Improving a nanobody against an amphi-Trp domain, one variant at a time

The target is an amphi-Trp domain-containing protein from Rhodobacterales; the sequence shown may be one domain of it.

Target sequence: MDHPDGKFLHESLQDRKSVKALLEALTKAIGKGELTLNDDDNALTLPLDKLLSLMIKADRTDGRCSVDIRLTWTEQASAAAKKTNPSVS

The site considered here combines three surfaces. A helix offers the greasy residues Ala21, Leu22, Ala25 and Leu26, with Lys17, Ser18 and Glu24 nearby. A strand adds Leu35 to Asn38, and loops contribute Phe8, His10, Ser12 to Asp15, and Asp40. It is therefore a hydrophobic patch with polar and acidic edges.

The binder is a nanobody, numbered sequentially along the chain, which touches its target mainly through three loops, CDR1 to CDR3.

Starting design: QVQLVESGGGLVQPGGSLRLSCAASGSISRFNEMGWYRQAPGEQRESVASMNLLGFTEYADSVKGRFTISRDNAKNTVALQMNSLKPEDTAVYYCHAYLVTRAGTYDYWGQGTQVTVSS

A model of the two together, with the target as the first chain:
């Protein structure tokens, strides 16, 4: 079954304990090959490919710190086997 | 001030089901985590189930497959569906919420609701 297109955005204040717990949950989902994000109003399901592109970008400027982690992939479409078109009559 | 009020406890036979509910005085979408703990007589309080802001859940090994945590933002409640109940599930069940603010972190607890599993 195809998953619908969609977007999911979340922003919140977290302490180190709660960020750690969230990342542990994400790690488990990645290992299972499917990530579902849900805020009761919206849900987004992302089936993961076997190969993922990982980018990590970090900055420290004037005591302001950030880390960006981006995973990208193209999901493998599940398609019926293509019929060989046997000929033009 | 946050208040949490549990309901739905009671007496049930082994193998039965109960649904606990926790009503919050404020929006539950504010909490970084909500969940359920339980405490049997003479035992320490233990975590049973939890859910975070993104809907990820965790369960104690002893309840996996039998208990399900869920939330209803419209009703401002979090629930615990308890199936296939066993005598060892007998305990007072407490709703818990964890809140992170710029002023500090806070744990909020309900008063508890008794669950008794006995023939």
């Amino acid at each position: 079954m195809d998953h619908p297109d969609g977007k999911f955005l979340h922003e919140s204040l977290q302490d180190r304990k709660s960020v750690k717990a969230l990342l542990e949950a994400l790690t488990k989902a990645i290992g299972k090959g499917e990530l579902t994000l849900n805020d009761d109003d919206n849900a987004l399901t992302l089936p993961l490919d076997k190969l993922l592109s990982l980018m990590i970008k970090a900055d420290r400027t004037d005591g302001r710190c950030s880390v960006d982690i981006r995973l990208t992939w193209t999901e493998q479409a599940s398609a019926a086997a293509k019929k060989t078109n046997p000929s033009v009559s | 001030q946050v208040q949490l009020v549990e309901s739905g406890g009671g007496l049930v036979q082994p193998g039965g089901s109960l649904r606990l509910s926790c009503a919050a005085s404020g929006s539950i979408s504010r909490f970084n985590e909500m969940g359920w703990y339980r405490q049997a007589p003479g035992e320490q309080r233990e975590s049973v189930a939890s859910m975070n802001l993104l809907g990820f859940t965790e369960y104690a090994d002893s309840v996996k497959g039998r208990f399900t945590i869920s939330r209803d933002n419209a009703k401002n409640t979090v629930a615990l569906q308890m199936n296939s109940l066993k005598p060892e599930d007998t305990a007072v069940y407490y709703c818990h919420a964890y809140l992170v603010t710029r002023a500090g972190t806070y744990d909020y607890w309900g008063q508890g609701t008794q669950v008794t599993v006995s023939s």

No measured affinities stand behind what follows: structures and rankings alike are computed predictions. For the starting design, the model does not settle on a trustworthy placement against the target.

Variant 1. Problem: L53F in CDR2 and Y98Q in CDR3 are made together on the starting design. One swaps a greasy chain for an aromatic one, the other an aromatic for a polar amide. How does the pair rank? Solution: It ranks lower, so the starting design remains the best design so far. Neither version has a reliable predicted pose, so there are no contacts to explain the drop, and the two changes cannot be told apart.

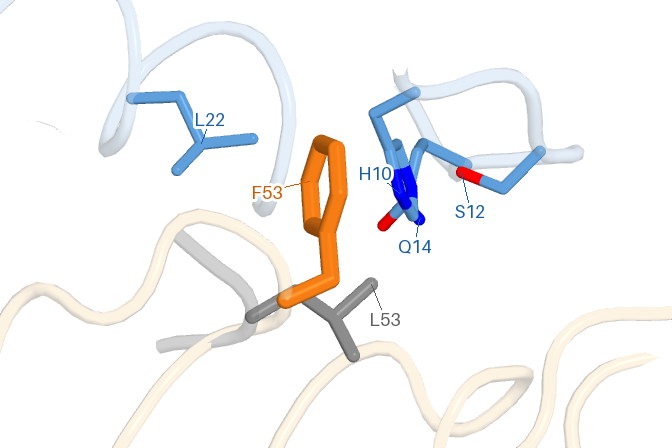
Close-up of L53F near target residues His10, Ser12, Gln14 and Leu22, with the old side chain gray, the new one orange and the target blue. Throughout, dashed lines are the polar contacts of just the one model drawn; a bond that most other predictions lack is treated as absent in the text.

Variant 2. Problem: G55R puts a long, positively charged side chain in CDR2 where there was none. What does that do? Solution: This variant ranks higher and becomes the best design so far. A usable pose now appears, in which the binder's Arg55 rests against the target's Asn38 and forms a salt bridge with Asp40. Attraction between opposite charges probably helps, since this edge of the target is acidic.

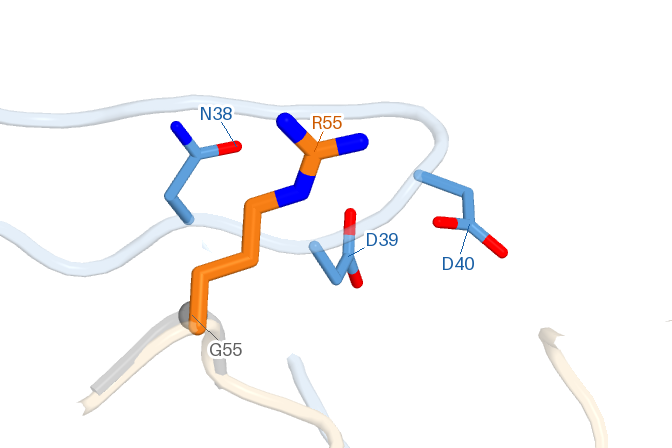
Close-up of G55R with target residues Asn38, Asp39 and Asp40.

Variant 3. Problem: L54M and F56M, both in CDR2, replace two greasy side chains with flexible methionines. Is the loop as good with them? Solution: No, the variant ranks lower and is set aside. In the best design so far, Leu54 lies against the target's Phe8, His10 and Leu22, while Phe56 covers Ala25, Leu26, Leu35 and Leu37. With both methionines the confident pose disappears. Which change is responsible cannot be read from this pair.

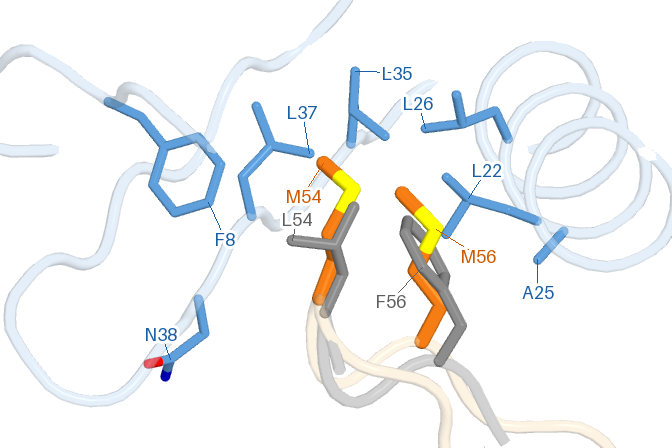
Close-up of L54M and F56M with target residues including Phe8, Leu22, Ala25, Leu26, Leu35 and Leu37.

Variant 4. Problem: What happens when F56M is made alone, with Leu54 left in place? Solution: The ranking is about level, and the best design so far stays as it was. Met56 keeps touching the target's Ala25 and Leu26 but gives up Leu35 and Leu37. Methionine is still greasy, which may be why the smaller contact costs little. The earlier loss therefore points towards L54M, or towards the two changes combined.

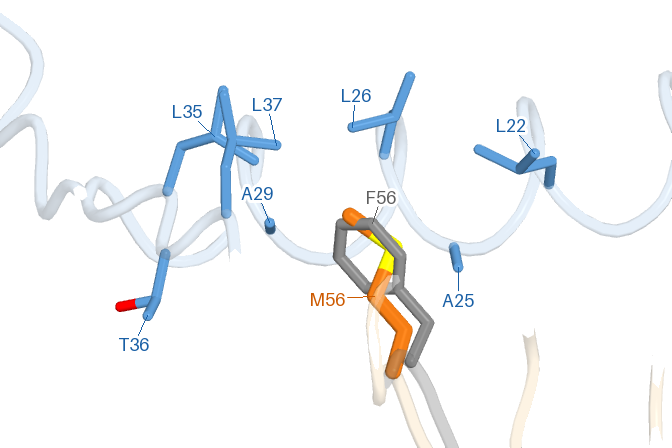
Close-up of F56M with target residues including Ala25, Leu26, Leu35 and Leu37.

Variant 5. Problem: F56M returns, now joined by T105S, which trims a methyl group from a CDR3 side chain. Where does this pair land? Solution: It ranks higher, and both changes are carried forward. Met56 again touches Ala25 and Leu26. At 105, threonine merely lies against the target's Asp15, whereas serine forms a hydrogen bond with it. Because F56M alone ranks level, T105S or the combination is the likelier source of the gain, though T105S is never tested by itself.

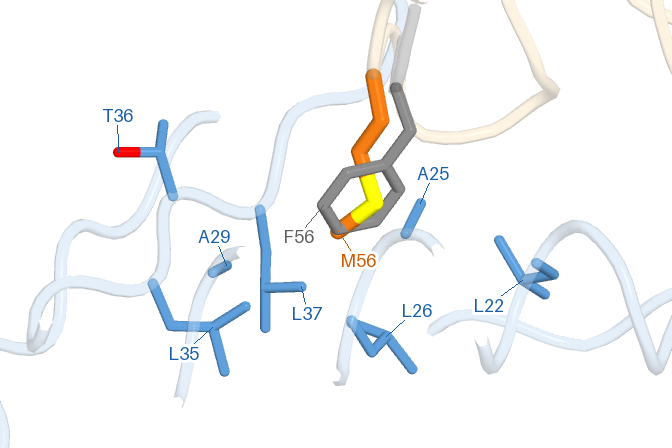
Close-up of F56M with target residues including Leu22, Ala25, Leu26, Leu35 and Leu37.

Variant 6. Problem: N52L and L53K sit side by side in CDR2, one turning a polar residue greasy, the other a greasy residue charged. What is the net effect? Solution: The pair ranks higher, and both changes join the best design so far. Asn52 has only marginal contact with the target's Leu22 and Ala25; Leu52 settles against Ala21 and Leu22. Lys53 keeps His10 and adds Leu22, which Met56 now reaches too. There are losses: Asn32 no longer bonds to Gln14, and Leu54 leaves Leu22. A greasy residue facing the helix plausibly helps, but the credit cannot be divided.

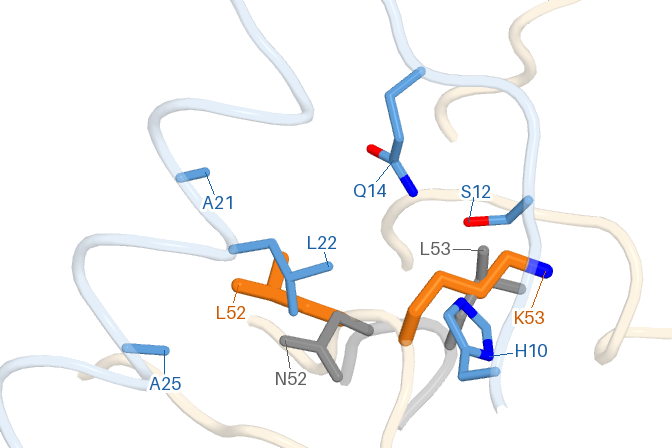
Close-up of L53K and N52L with target residues including His10, Ala21, Leu22 and Ala25.

Variant 7. Problem: R55G and M56F restore two of the original CDR2 residues within the improved design. Does it matter? Solution: Hardly: the variant ranks about level, and Arg55 and Met56 stay. Arg55 loses its contact with the target's Asn38, but the backbones of Gly55 and Leu54 hydrogen-bond to that residue's backbone instead. Phe56 exchanges Leu22 for Leu35 while keeping Ala25 and Leu26. Gains and losses seem to offset each other.

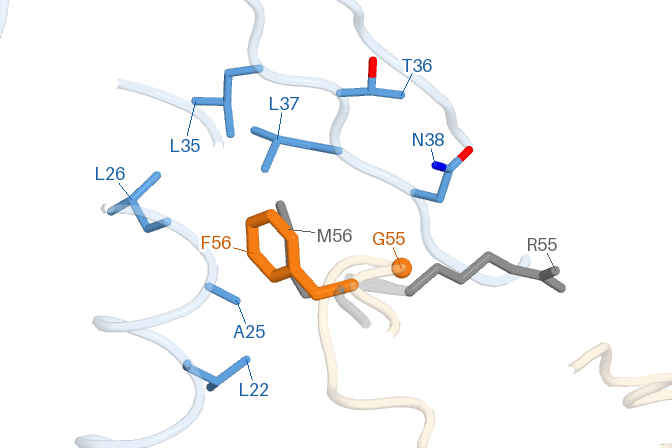
Close-up of M56F and R55G with target residues including Leu22, Ala25, Leu26, Leu35 and Asn38.

Variant 8. Problem: Y106F removes a single hydroxyl group in CDR3. Is it missed? Solution: The variant ranks about the same, so Tyr106 is kept. Neither side chain holds a steady contact with the target, which fits the small effect. Asn32 regains a hydrogen bond to the target's Gln14, without a visible benefit in the ranking.

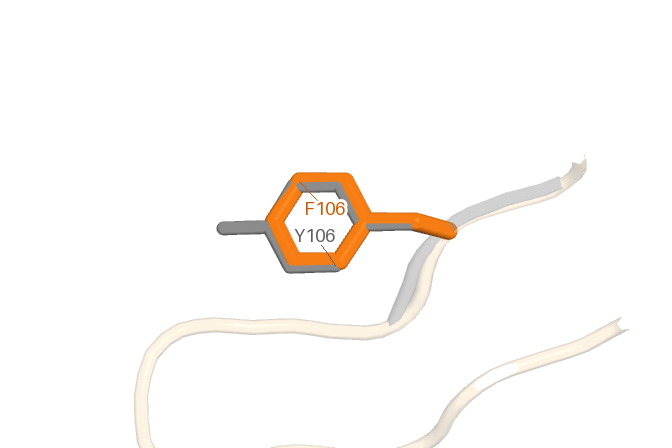
Close-up of Y106F, where no target residue is close enough to be drawn.

Variant 9. Problem: L54S in CDR2 and V100K in CDR3 make two greasy positions polar at once. What follows? Solution: The variant ranks far lower and is dropped. Leu54 had been resting on the target's Phe8 and His10, and Val100 on Leu13, Gln14 and Asp15; now no trustworthy pose remains. Losing greasy surface at both places is a plausible cause, but the pair does not show which loss weighs more.

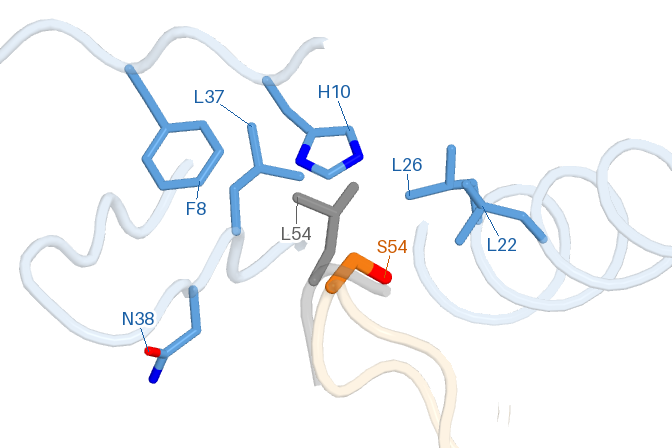
Close-up of L54S, laid onto the earlier design's pose, with target residues including Phe8, His10 and Leu22.

Variant 10. Problem: L54N changes position 54 alone, giving it a polar amide. Can the design absorb that? Solution: It ranks far lower, and Leu54 stays. The contacts with the target's Phe8 and His10 go, along with the confident pose. With nothing else altered, the fall belongs to this change; a polar amide is probably a poor replacement for leucine beside Phe8.

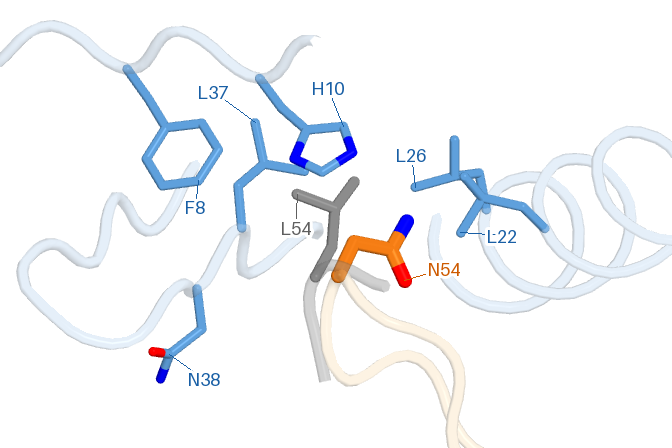
Close-up of L54N, laid onto the earlier design's pose, with target residues including Phe8, His10 and Leu22.

Variant 11. Problem: K53L returns leucine to CDR2, while Y98R puts a positive charge in CDR3. How do they fare together? Solution: Far lower in the ranking, so Lys53 and Tyr98 remain. Leu53 keeps the target's His10 but trades Leu22 for Gln14. Tyr98 had bonded to Asp15 and lain against Ser18; Arg98 forms a salt bridge with Asp15 and a hydrogen bond with Ser18, but sits near the like-charged Lys17. That repulsion may hurt, yet the contacts do not fully explain so large a drop.

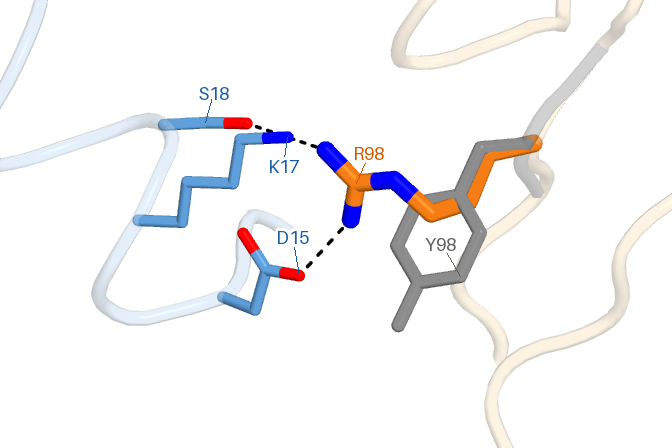
Close-up of Y98R, the old binder laid onto the new pose, with target residues Asp15, Lys17 and Ser18.

Variant 12. Problem: V100Y and S105Y place two bulky aromatic rings in CDR3. Is there room for them? Solution: The prediction suggests not, since the variant ranks far lower and is rejected. Val100's contacts with the target's Leu13, Gln14 and Asp15 vanish, as does Ser105's hydrogen bond to Asp15, and no dependable pose is left. Excess size is a likely reason, although the two rings cannot be judged separately.

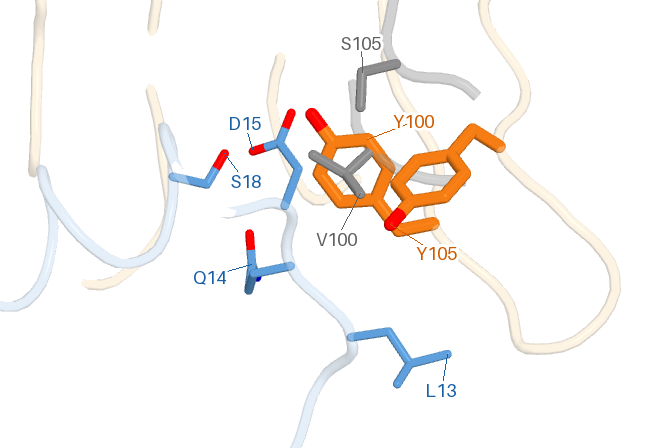
Close-up of V100Y and S105Y with target residues Leu13, Gln14, Asp15 and Ser18.

Variant 13. Problem: V100I adds just one carbon to that CDR3 valine. Does so small a change register? Solution: Strongly: it ranks far lower, and Val100 stays. The contacts with the target's Leu13, Gln14 and Asp15 are lost together with the confident pose. Isoleucine is as greasy as valine, so the extra bulk is the natural suspect.

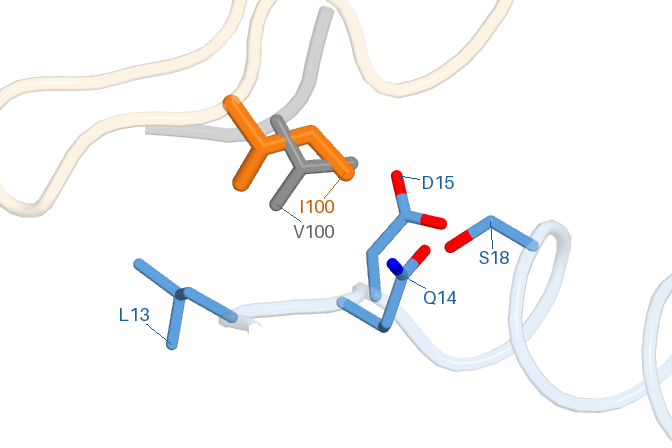
Close-up of V100I with target residues Leu13, Gln14, Asp15 and Ser18.

Variant 14. Problem: N32S in CDR1 and K53N in CDR2 shorten two side chains. Do the shorter ones serve as well? Solution: The variant ranks lower, and both changes are discarded. Asn32 had bonded to the backbone of the target's Leu13, while Ser32 bonds to Gln14. Asn53 also bonds to Gln14 and still touches His10, but loses Leu22. The new hydrogen bonds evidently do not make up for what is lost, perhaps because the shorter chain at 53 covers less greasy surface.

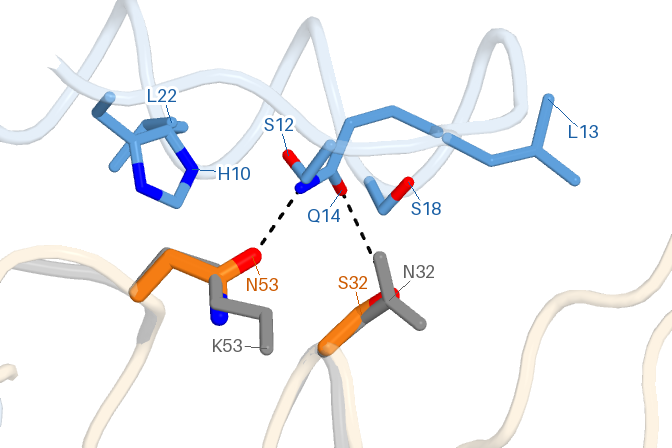
Close-up of K53N and N32S with target residues including His10, Leu13, Gln14 and Leu22.

Variant 15. Problem: M56T gives CDR2 a smaller, more polar side chain. How does it compare with methionine? Solution: It ranks far lower, leaving Met56 in place. Methionine touches the target's Leu22, Ala25 and Leu26; threonine keeps only Ala25. Asn32 gains a bond to Gln14, and Lys64 is no longer close to the like-charged Lys28, but neither rescues the design. Lost greasy contact is the likeliest reason.

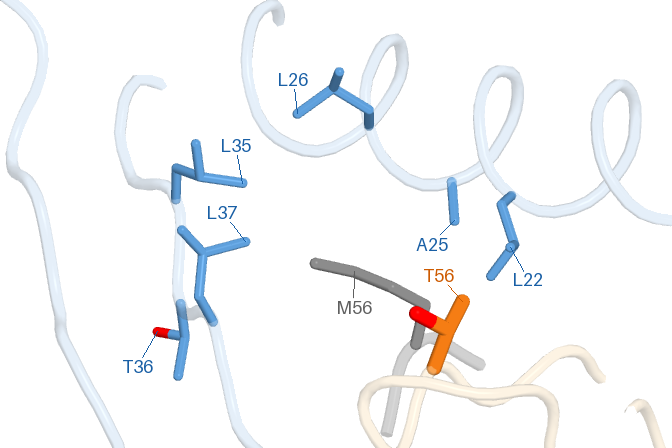
Close-up of M56T with target residues including Leu22, Ala25 and Leu26.

Variant 16. Problem: S29Y in CDR1 and R55Y in CDR2 bring two tyrosines to the acidic edge. Does the ranking move? Solution: It stays about level, so Ser29 and Arg55 are retained. Tyr29 and Tyr55 both hydrogen-bond to the target's Asp40, and Tyr55 also reaches Asp39. Against that, the framework residue Asn73 loses its own bond to Asp40. The new contacts may partly replace old ones rather than add to them.

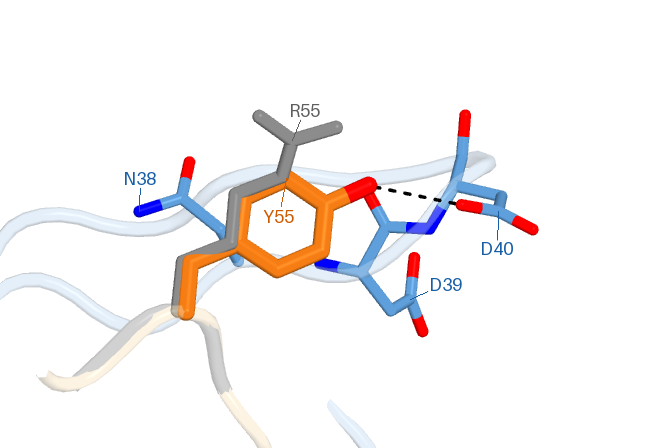
Close-up of R55Y with target residues Asn38, Asp39 and Asp40.

Variant 17. Problem: E33A removes a negative charge from CDR1. What does that change? Solution: The variant ranks higher and becomes the best design so far. Neither Glu33 nor Ala33 holds a steady contact with the target, so the interface does not explain the gain, and its cause stays open.

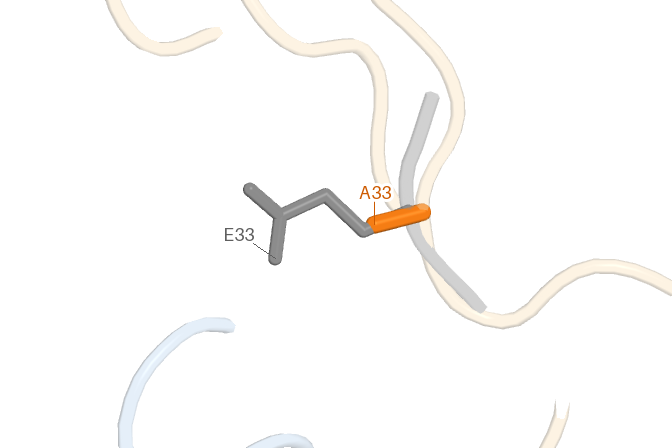
Close-up of E33A, where no target residue is close enough to be drawn.

This last variant is the overall best. It carries G55R, F56M, T105S, N52L, L53K and E33A, and ranks far higher than the starting design, with a predicted interface of moderate confidence.

Final design: QVQLVESGGGLVQPGGSLRLSCAASGSISRFNAMGWYRQAPGEQRESVASMLKLRMTEYADSVKGRFTISRDNAKNTVALQMNSLKPEDTAVYYCHAYLVTRAGSYDYWGQGTQVTVSS

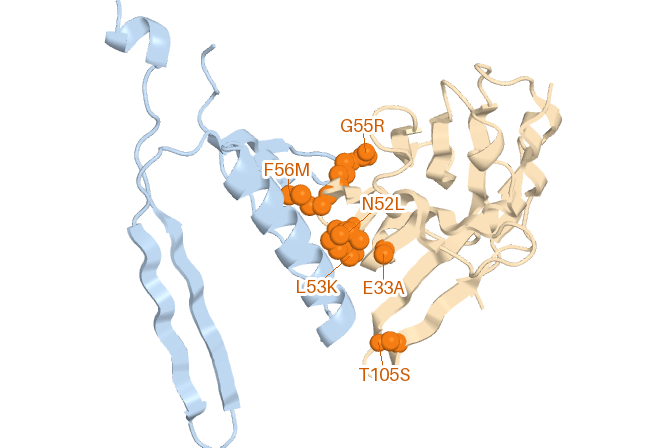
The whole final complex, target pale blue and binder pale orange, with the side chains that differ from the start as orange spheres.

What does this target want from a binder? The predictions favor a greasy CDR2 set against the helix and the loop before it. Leucine at 54, beside Phe8 and His10, is the firmest need: asparagine alone ranks far lower, and serine and methionine fall in pairs. Position 56 accepts methionine or phenylalanine over Ala25 and Leu26, but not threonine. Leucine at 52 and lysine at 53 look favorable, though they arrived together.

In CDR3, valine at 100 fits closely against Leu13, Gln14 and Asp15, and even isoleucine is too much. A small hydroxyl residue suits 105, next to Asp15, while tyrosine there was tried only alongside a change at 100. Tyrosine at 98 is best kept, with the caution that both replacements came with a change at 53.

At the acidic edge, Arg55 meets Asn38 and Asp40, with framework residues Arg71 and Asn73 also at Asp40. Arginine helped when it first arrived, yet glycine and tyrosine later ranked level in pairs, so 55 is adaptable. What to avoid is polar replacement of the greasy contacts, extra bulk at 100, and like charges face to face. One such pair remains, the binder's Glu58 near the target's Glu24, and no variant tests it.